The target is the 4-hydroxythreonine-4-phosphate dehydrogenase PdxA from Bacteroidota: MSDKLRIGITIGDYNGIGPELILKTLSNKLVLNYCTPVVYGNTYVFKHYAQLLNINPITFNIVKKKEDVKDGAVNLRFCNEDRINITPGEPSIEAGKFAFDALELAVEDVKEGIIQNILTAPIDKKSTTDAGLPFNGHTQYFAQKFESNVQMILVDDDLRVAMVTGHTPLNSVSSALTSEKITESIKSMYTHLQSDFGIKKPKIAVLGLNPHGGDNGLMGSEEINLIKPVIEALNKNDVIAVGPYSPDGFFGSNNVKNFDGVIGMYHDQVLTPFKQTSFANGINYTAGLPIVRTSPDHGTAYDIAGKGIASISSFVGALYLINKIHRNRLKFYDSSTTPLPYKDHRREKFSIGVPDLN

The starting binder is an 85-residue minibinder: SNAYTEEEVFLLFETQPLLLQVEGILDEKERSGEEVKFTPKEIARIRAKIDELEAKAEAIGLSPRARRKFDRIIQQIEDLLEEYR

Structure prediction before any mutation:
Amino acid sequence: MSDKLRIGITIGDYNGIGPELILKTLSNKLVLNYCTPVVYGNTYVFKHYAQLLNINPITFNIVKKKEDVKDGAVNLRFCNEDRINITPGEPSIEAGKFAFDALELAVEDVKEGIIQNILTAPIDKKSTTDAGLPFNGHTQYFAQKFESNVQMILVDDDLRVAMVTGHTPLNSVSSALTSEKITESIKSMYTHLQSDFGIKKPKIAVLGLNPHGGDNGLMGSEEINLIKPVIEALNKNDVIAVGPYSPDGFFGSNNVKNFDGVIGMYHDQVLTPFKQTSFANGINYTAGLPIVRTSPDHGTAYDIAGKGIASISSFVGALYLINKIHRNRLKFYDSSTTPLPYKDHRREKFSIGVPDLN
Amino acid sequence: SNAYTEEEVFLLFETQPLLLQVEGILDEKERSGEEVKFTPKEIARIRAKIDELEAKAEAIGLSPRARRKFDRIIQQIEDLLEEYR
């Protein structure tokens, strides 16, 4: 029997939709044909939601060490808490701490080779902050834990978007843009599209900062003086970048289909059109880590938690994307004669999480 | 909402890895120094799996968005079969 990809799945906030996403996804045995899930949480939480929502319960294989992981089963790495008061839709400090503890255990386990990659369910930042925990979002957390320069890429099928400035106040965006940051963002996306998405010569669209792409200098100068020179220099160094494009014209046309990736200058420039087209199907990918980490592109959704109506689309998509990226990385590093970036005893021959045709 | 239904999600989850498997066959042949072509048996098995998935898609009655995604994946597989036959 070929080894399947061992994917850690963190429960997230147990008062949010994470538990029901996991229940609905992993109660379908089809998933076990493609990966070996290891859930980081507590059987009591899943029993509670299974009863509340009348969902078929999961029989978990309890894991304390690597040898306990069972292919063809849903595994659980138990996060033992003395008191679990489950209040669907209501944030709590206790739920924030529990979510953080599950995440910490998953990261420890991937470093020890018990799991290979991580799918994270949503965590409420306020609940973790109020608990006094060093958690300011998953992207920053993973960057620190793996000492990695990361790039957030939002994914829906072949639509892949990133931004030069992320959580930056609008009035600080133009001053935060430098040729170095723009260059690094485009080069990083180019490399990740190659290694993680298997695109040999990715073509990246680059948006302008200003309306109409600066209107030939009549509406700002960043396109002429900053962005276009960076694009030209990158193309001379075999990084295929095209633009700058007017943001509204680019997304308002069908031109986006001609590109493998899109880089905007600020958060809402790319996230607004992305969320319009992706709806509940978007995936948050943290590129640049030595492991593959994905999440659904949504929060805890407290307003619908415990009601059984949450869509699993982004969560299942995030699970599939781990398999796709992991396979692409293996192929890329194999062909480059470079070893995988994260070395341990779990570097064995294994399947890519898809069934044989035989 | 505008999300895929659960039936659509799981059909797509079953369909997407087939493309990876088909690509993996070609990759393994390239790595081993074998001729990079599908054998008649491989083509027949891939076609049989496509037919199974298309029957499931018809039974579900896919939304336009799910139909477009499903058809795109199948077309990518068919393009590989034609190119490397």

The binder's first helix lies across a helical face of the target that includes L30, Y34, I312, V316 and Y320. Its third helix reaches the target's acidic D156 to D158 stretch. All structures and mutation effects here are computed, not measured. Each trial mutates the template, the best binder so far.

Trial 1 changes E to K at position 14, L to G at 18 and R to D at 45. The variant is expected to bind less well than the template. K14 still touches target L30, but positions 18 and 45 lose faint contacts near the target's C-terminus, and binder F10 and F13 lose some packing. Glycine may loosen the first helix. The template stays.

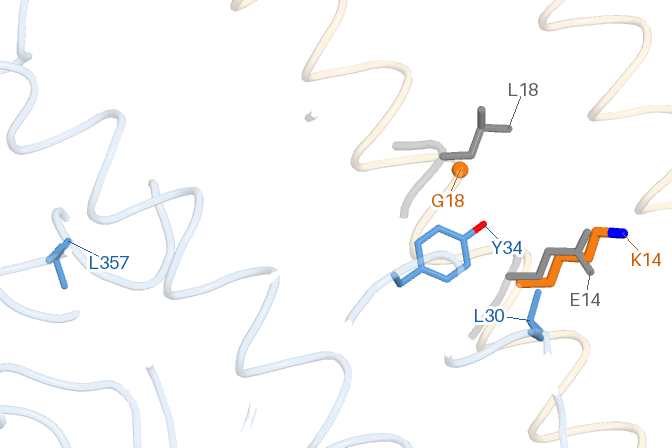
E to K at 14 and L to G at 18, with old side chains gray, new ones orange, and target L30, Y34 and L357 blue. Throughout, dashed lines are the polar contacts of just the one model drawn; the discussion ignores those that don't recur across predictions.

Trial 2 changes V to T at position 9 and Q to R at 16. Predicted affinity improves. T9, branched like valine, still packs against target I312 and V316. R16 keeps the contact with target Y320 and adds a salt bridge to D157, which may help, though the mutations are not tested apart. Both enter the template.

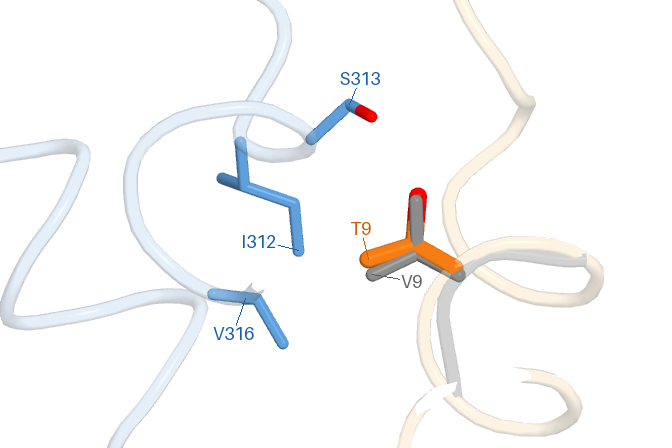
V to T at 9, with target I312, S313 and V316.

Trial 3 changes A to V at position 3, P to M at 17 and V to L at 36. In silico, this looks like an upgrade. V3 settles against target A280, while L36 stays off the interface. M17 keeps target Y34 and Y320 and trades V354 for N323. Replacing a mid-helix proline restores a backbone hydrogen-bond donor, plausibly steadying the helix. All three are carried forward.

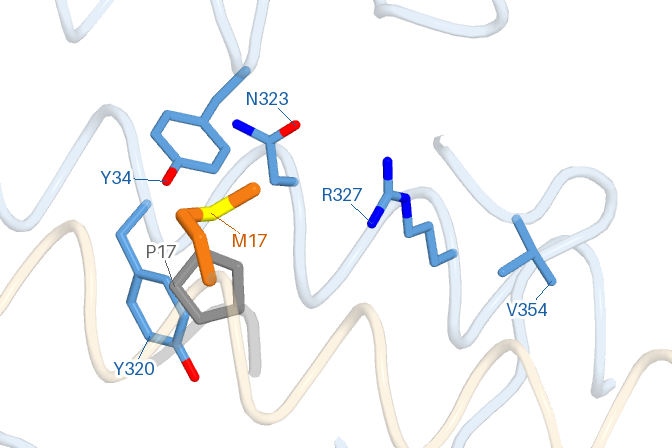
P to M at 17, with target Y34, Y320, N323, R327 and V354.

Trial 4 changes R to S at position 16 and L to Y at 20. Binding is expected to match the template's. S16 loses the bridge to target D157. Y20 gives up target Y320 but keeps N323 and K324 and gains R327. Either the bridge matters little or new contacts offset it. Neither mutation is kept.

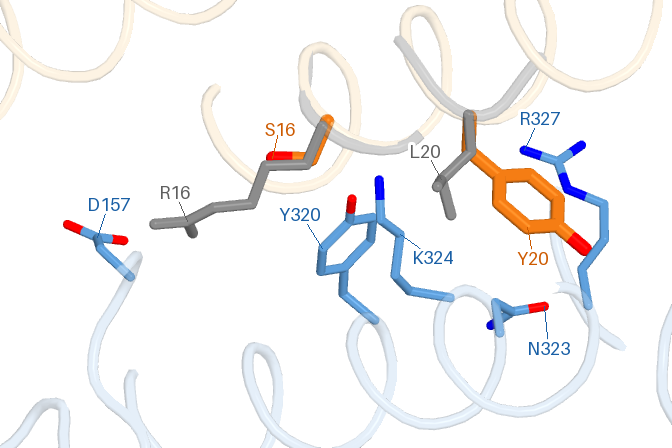
L to Y at 20 and R to S at 16, with target D157, Y320, N323, K324 and R327.

Trial 5 changes Y to L at position 4 and R to K at both 16 and 31. Predicted affinity holds steady. The lysines preserve the salt bridges to target D157 and D334, as their charge allows. K31 loses target I352, and L4 only grazes N281. The template is unchanged.

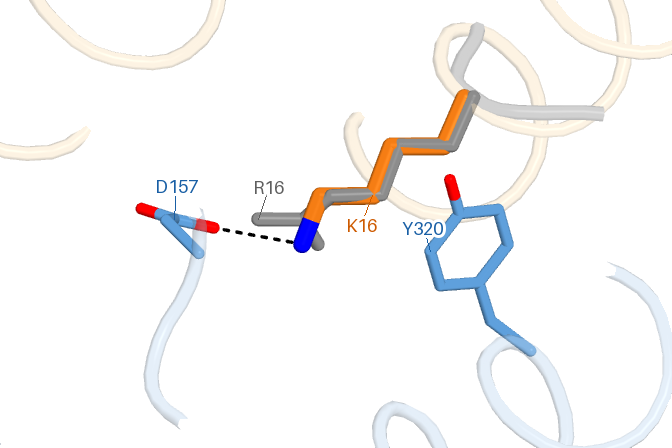
R to K at 16, with target D157 and Y320.

Trial 6 changes E to A at position 14, E to I at 28 and R to Q at 72. The modelled result is a draw. Alanine still reaches target L30, suggesting that this contact needs no long side chain. I28 picks up target I352, and Q72 drops a marginal contact with D157. None is adopted.

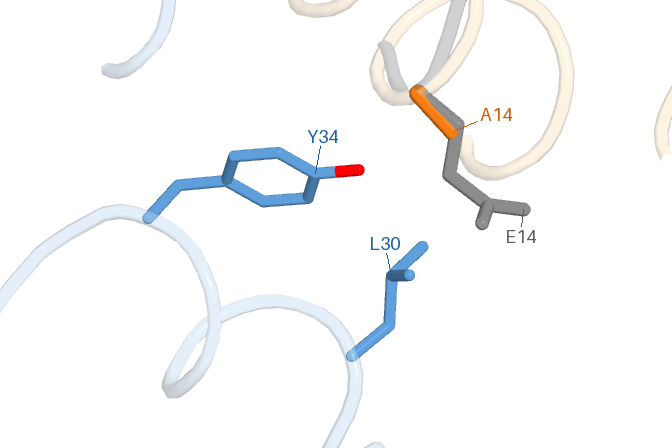
E to A at 14, with target L30 and Y34.

Trial 7 changes F to I at position 13 and R to Q at 45. The variant is expected to fall short of the template. F13 spans a hydrophobic patch of target L30, Y34, V316, L319 and Y320, whereas isoleucine reaches only V316 and Y320. Position 45 has no steady contact either way, so the missing ring is the likelier cause. Both are discarded.

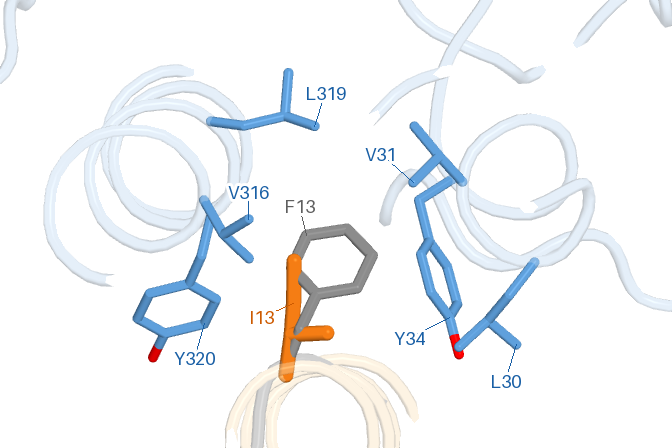
F to I at 13, with target L30, V31, Y34, V316, L319 and Y320.

Trial 8 changes R to K at positions 31 and 72 and E to R at 78. Computed affinity is retained. K31 keeps the bridge to target D334, K72 forms one with D158, and R78 makes no lasting contact. An extra ion pair at the rim may be worth little. The template stands.

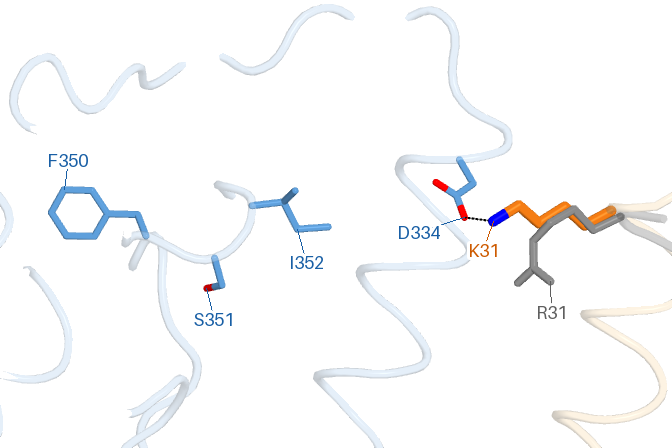
R to K at 31, with target D334, F350, S351 and I352.

Trial 9 changes L to K at position 20, E to D at 28 and I to V at 46. The prediction is a large downgrade. L20 packs against target Y320, N323 and K324, but lysine keeps only K324, putting like charges together. Binder F10 and F13 also lose contacts. Positions 28 and 46 lie off the interface, so K20 is the main suspect, although effects on the fold are possible. All are dropped.

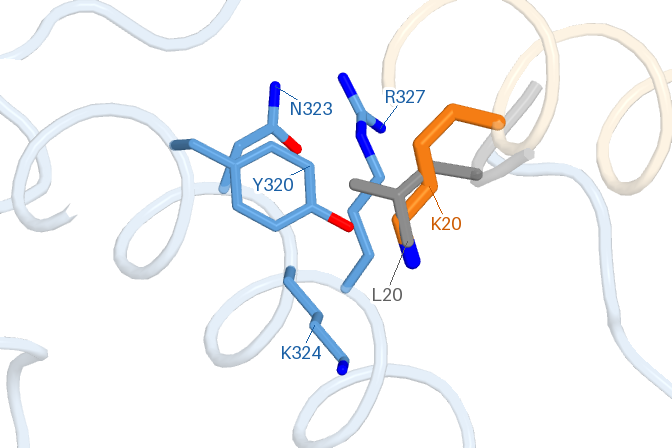
L to K at 20, with target Y320, N323, K324 and R327.

Trial 10 changes Y to L at position 4, R to N at 16 and E to D at 30. The variant is expected to equal the template. L4 again only brushes target N281, and binder D30 makes no contact. N16 retains target Y320 without the D157 bridge, further evidence that this bridge is dispensable. The template remains.

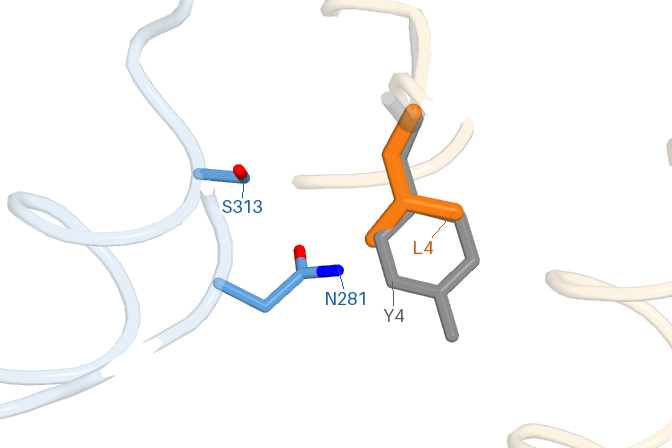
Y to L at 4, with target N281 and S313.

Trial 11 changes E to T at position 6, T to D at 9 and L to V at 36. Predicted affinity is essentially unchanged. T6 loses the salt bridge to target K24. D9 leaves target V316 but hydrogen-bonds to the side chain and backbone of S313, perhaps compensating. Position 36 remains out of contact. Nothing is carried forward.

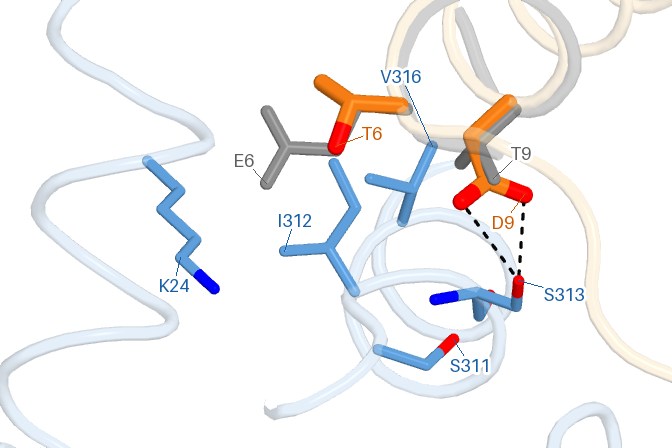
T to D at 9 and E to T at 6, with target K24, S311, I312, S313 and V316.

Trial 12 changes F to Y at position 13, E to W at 30 and R to S at 65. In silico, the variant ties. Y13 covers nearly the same patch, exchanging target L30 for V31, so an aromatic ring appears to suffice. W30 skims target S335, while S65 loses F279 and a hydrogen bond to the T277 backbone. The template is retained.

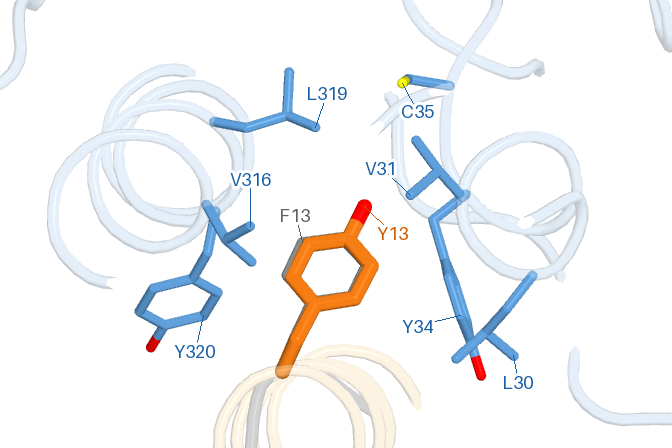
F to Y at 13, with target L30, V31, Y34, C35, V316, L319 and Y320.

Trial 13 changes E to A at position 30, R to K at 31 and I to R at 46. Binding is expected to stay level. K31 again pairs with target D334 and loses I352, and the other two positions have no steady contacts. None is kept.

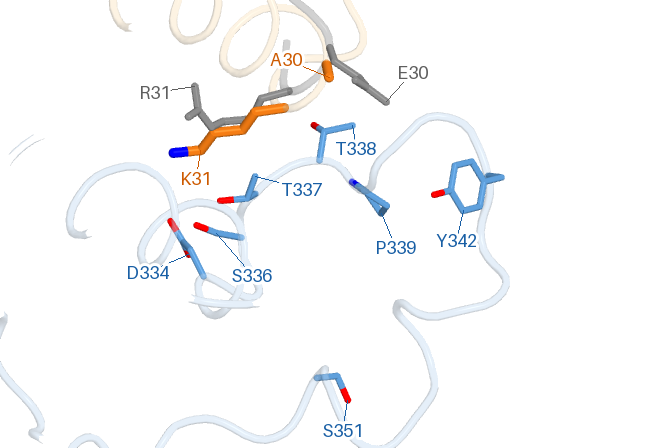
R to K at 31 and E to A at 30, with nearby target residues including D334 and S351.

Trial 14 changes F to V at position 13, R to V at 65 and Y to W at 84. Predicted affinity falls. V13 touches only target V316, V65 loses its contacts, and W84 has none. Serine at 65 is tolerated in trial 12, so the underfilled patch at 13 probably explains the loss. The variant is set aside.

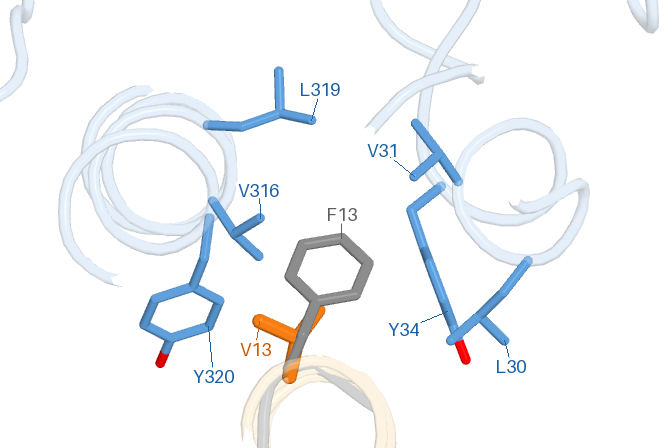
F to V at 13, with target L30, V31, Y34, V316, L319 and Y320.

Trial 15 changes R to L at position 65 and E to H at 83. The modelled outcome is neutral. Leucine cannot hydrogen-bond to target T277 and only grazes F279, while H83 is off the interface. Binder R65 again seems optional. The template stays.

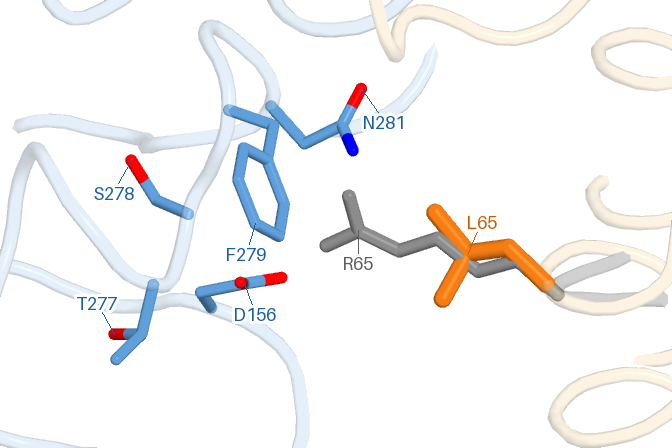
R to L at 65, with target D156, T277, S278, F279 and N281.

Trial 16 changes V to A at position 3 and E to F at 83. The variant is expected to bind about as well as the template. A3 sits only loosely against target A280, and F83 makes no contact, so valine's snugger fit seems to add little. Neither is adopted.

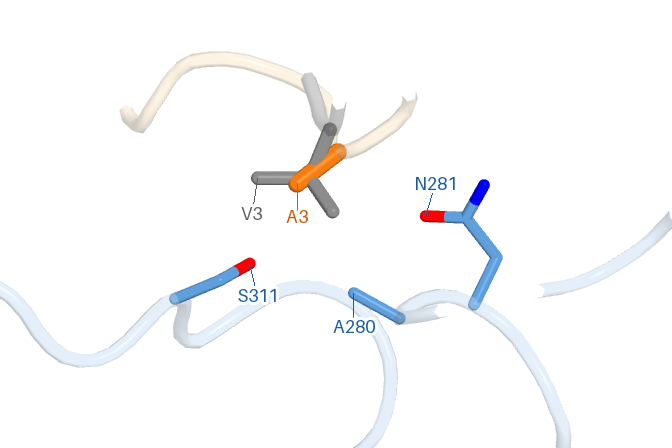
V to A at 3, with target A280, N281 and S311.

The best design combines the mutations of trials 2 and 3 and is predicted to bind far better than the start, with a confidently modelled interface: SNVYTEEETFLLFETRMLLLQVEGILDEKERSGEELKFTPKEIARIRAKIDELEAKAEAIGLSPRARRKFDRIIQQIEDLLEEYR

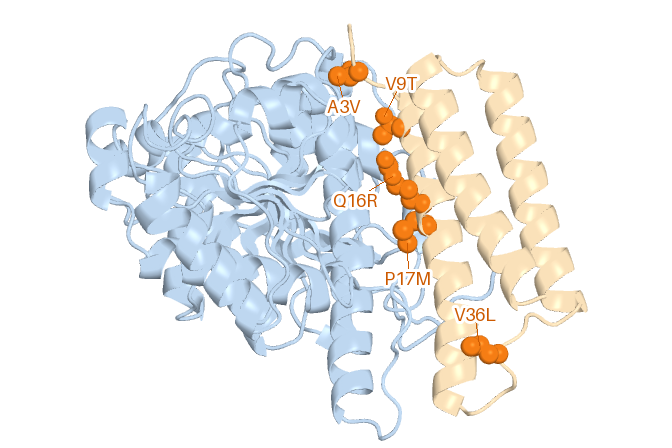
The final complex, target pale blue and binder pale orange, with side chains that differ from the start as orange spheres.

The predictions favor an intact first helix presenting large, uncharged side chains. Position 13 wants an aromatic ring, F or Y, over target Y34, V316, L319 and Y320. Position 20 accepts L or Y against target N323 and K324. Binder F10, never mutated, packs against target L30 and I312, and methionine rather than proline at 17 accompanies a predicted gain. The rim is more forgiving: binder R16 and R31 pair with target D157 and D334, but lysine serves at either, and positions 3, 4, 9 and 65 tolerate substitution. The changes to avoid, each seen only alongside other mutations, are a smaller branched residue at 13, lysine at 20 and possibly glycine at 18.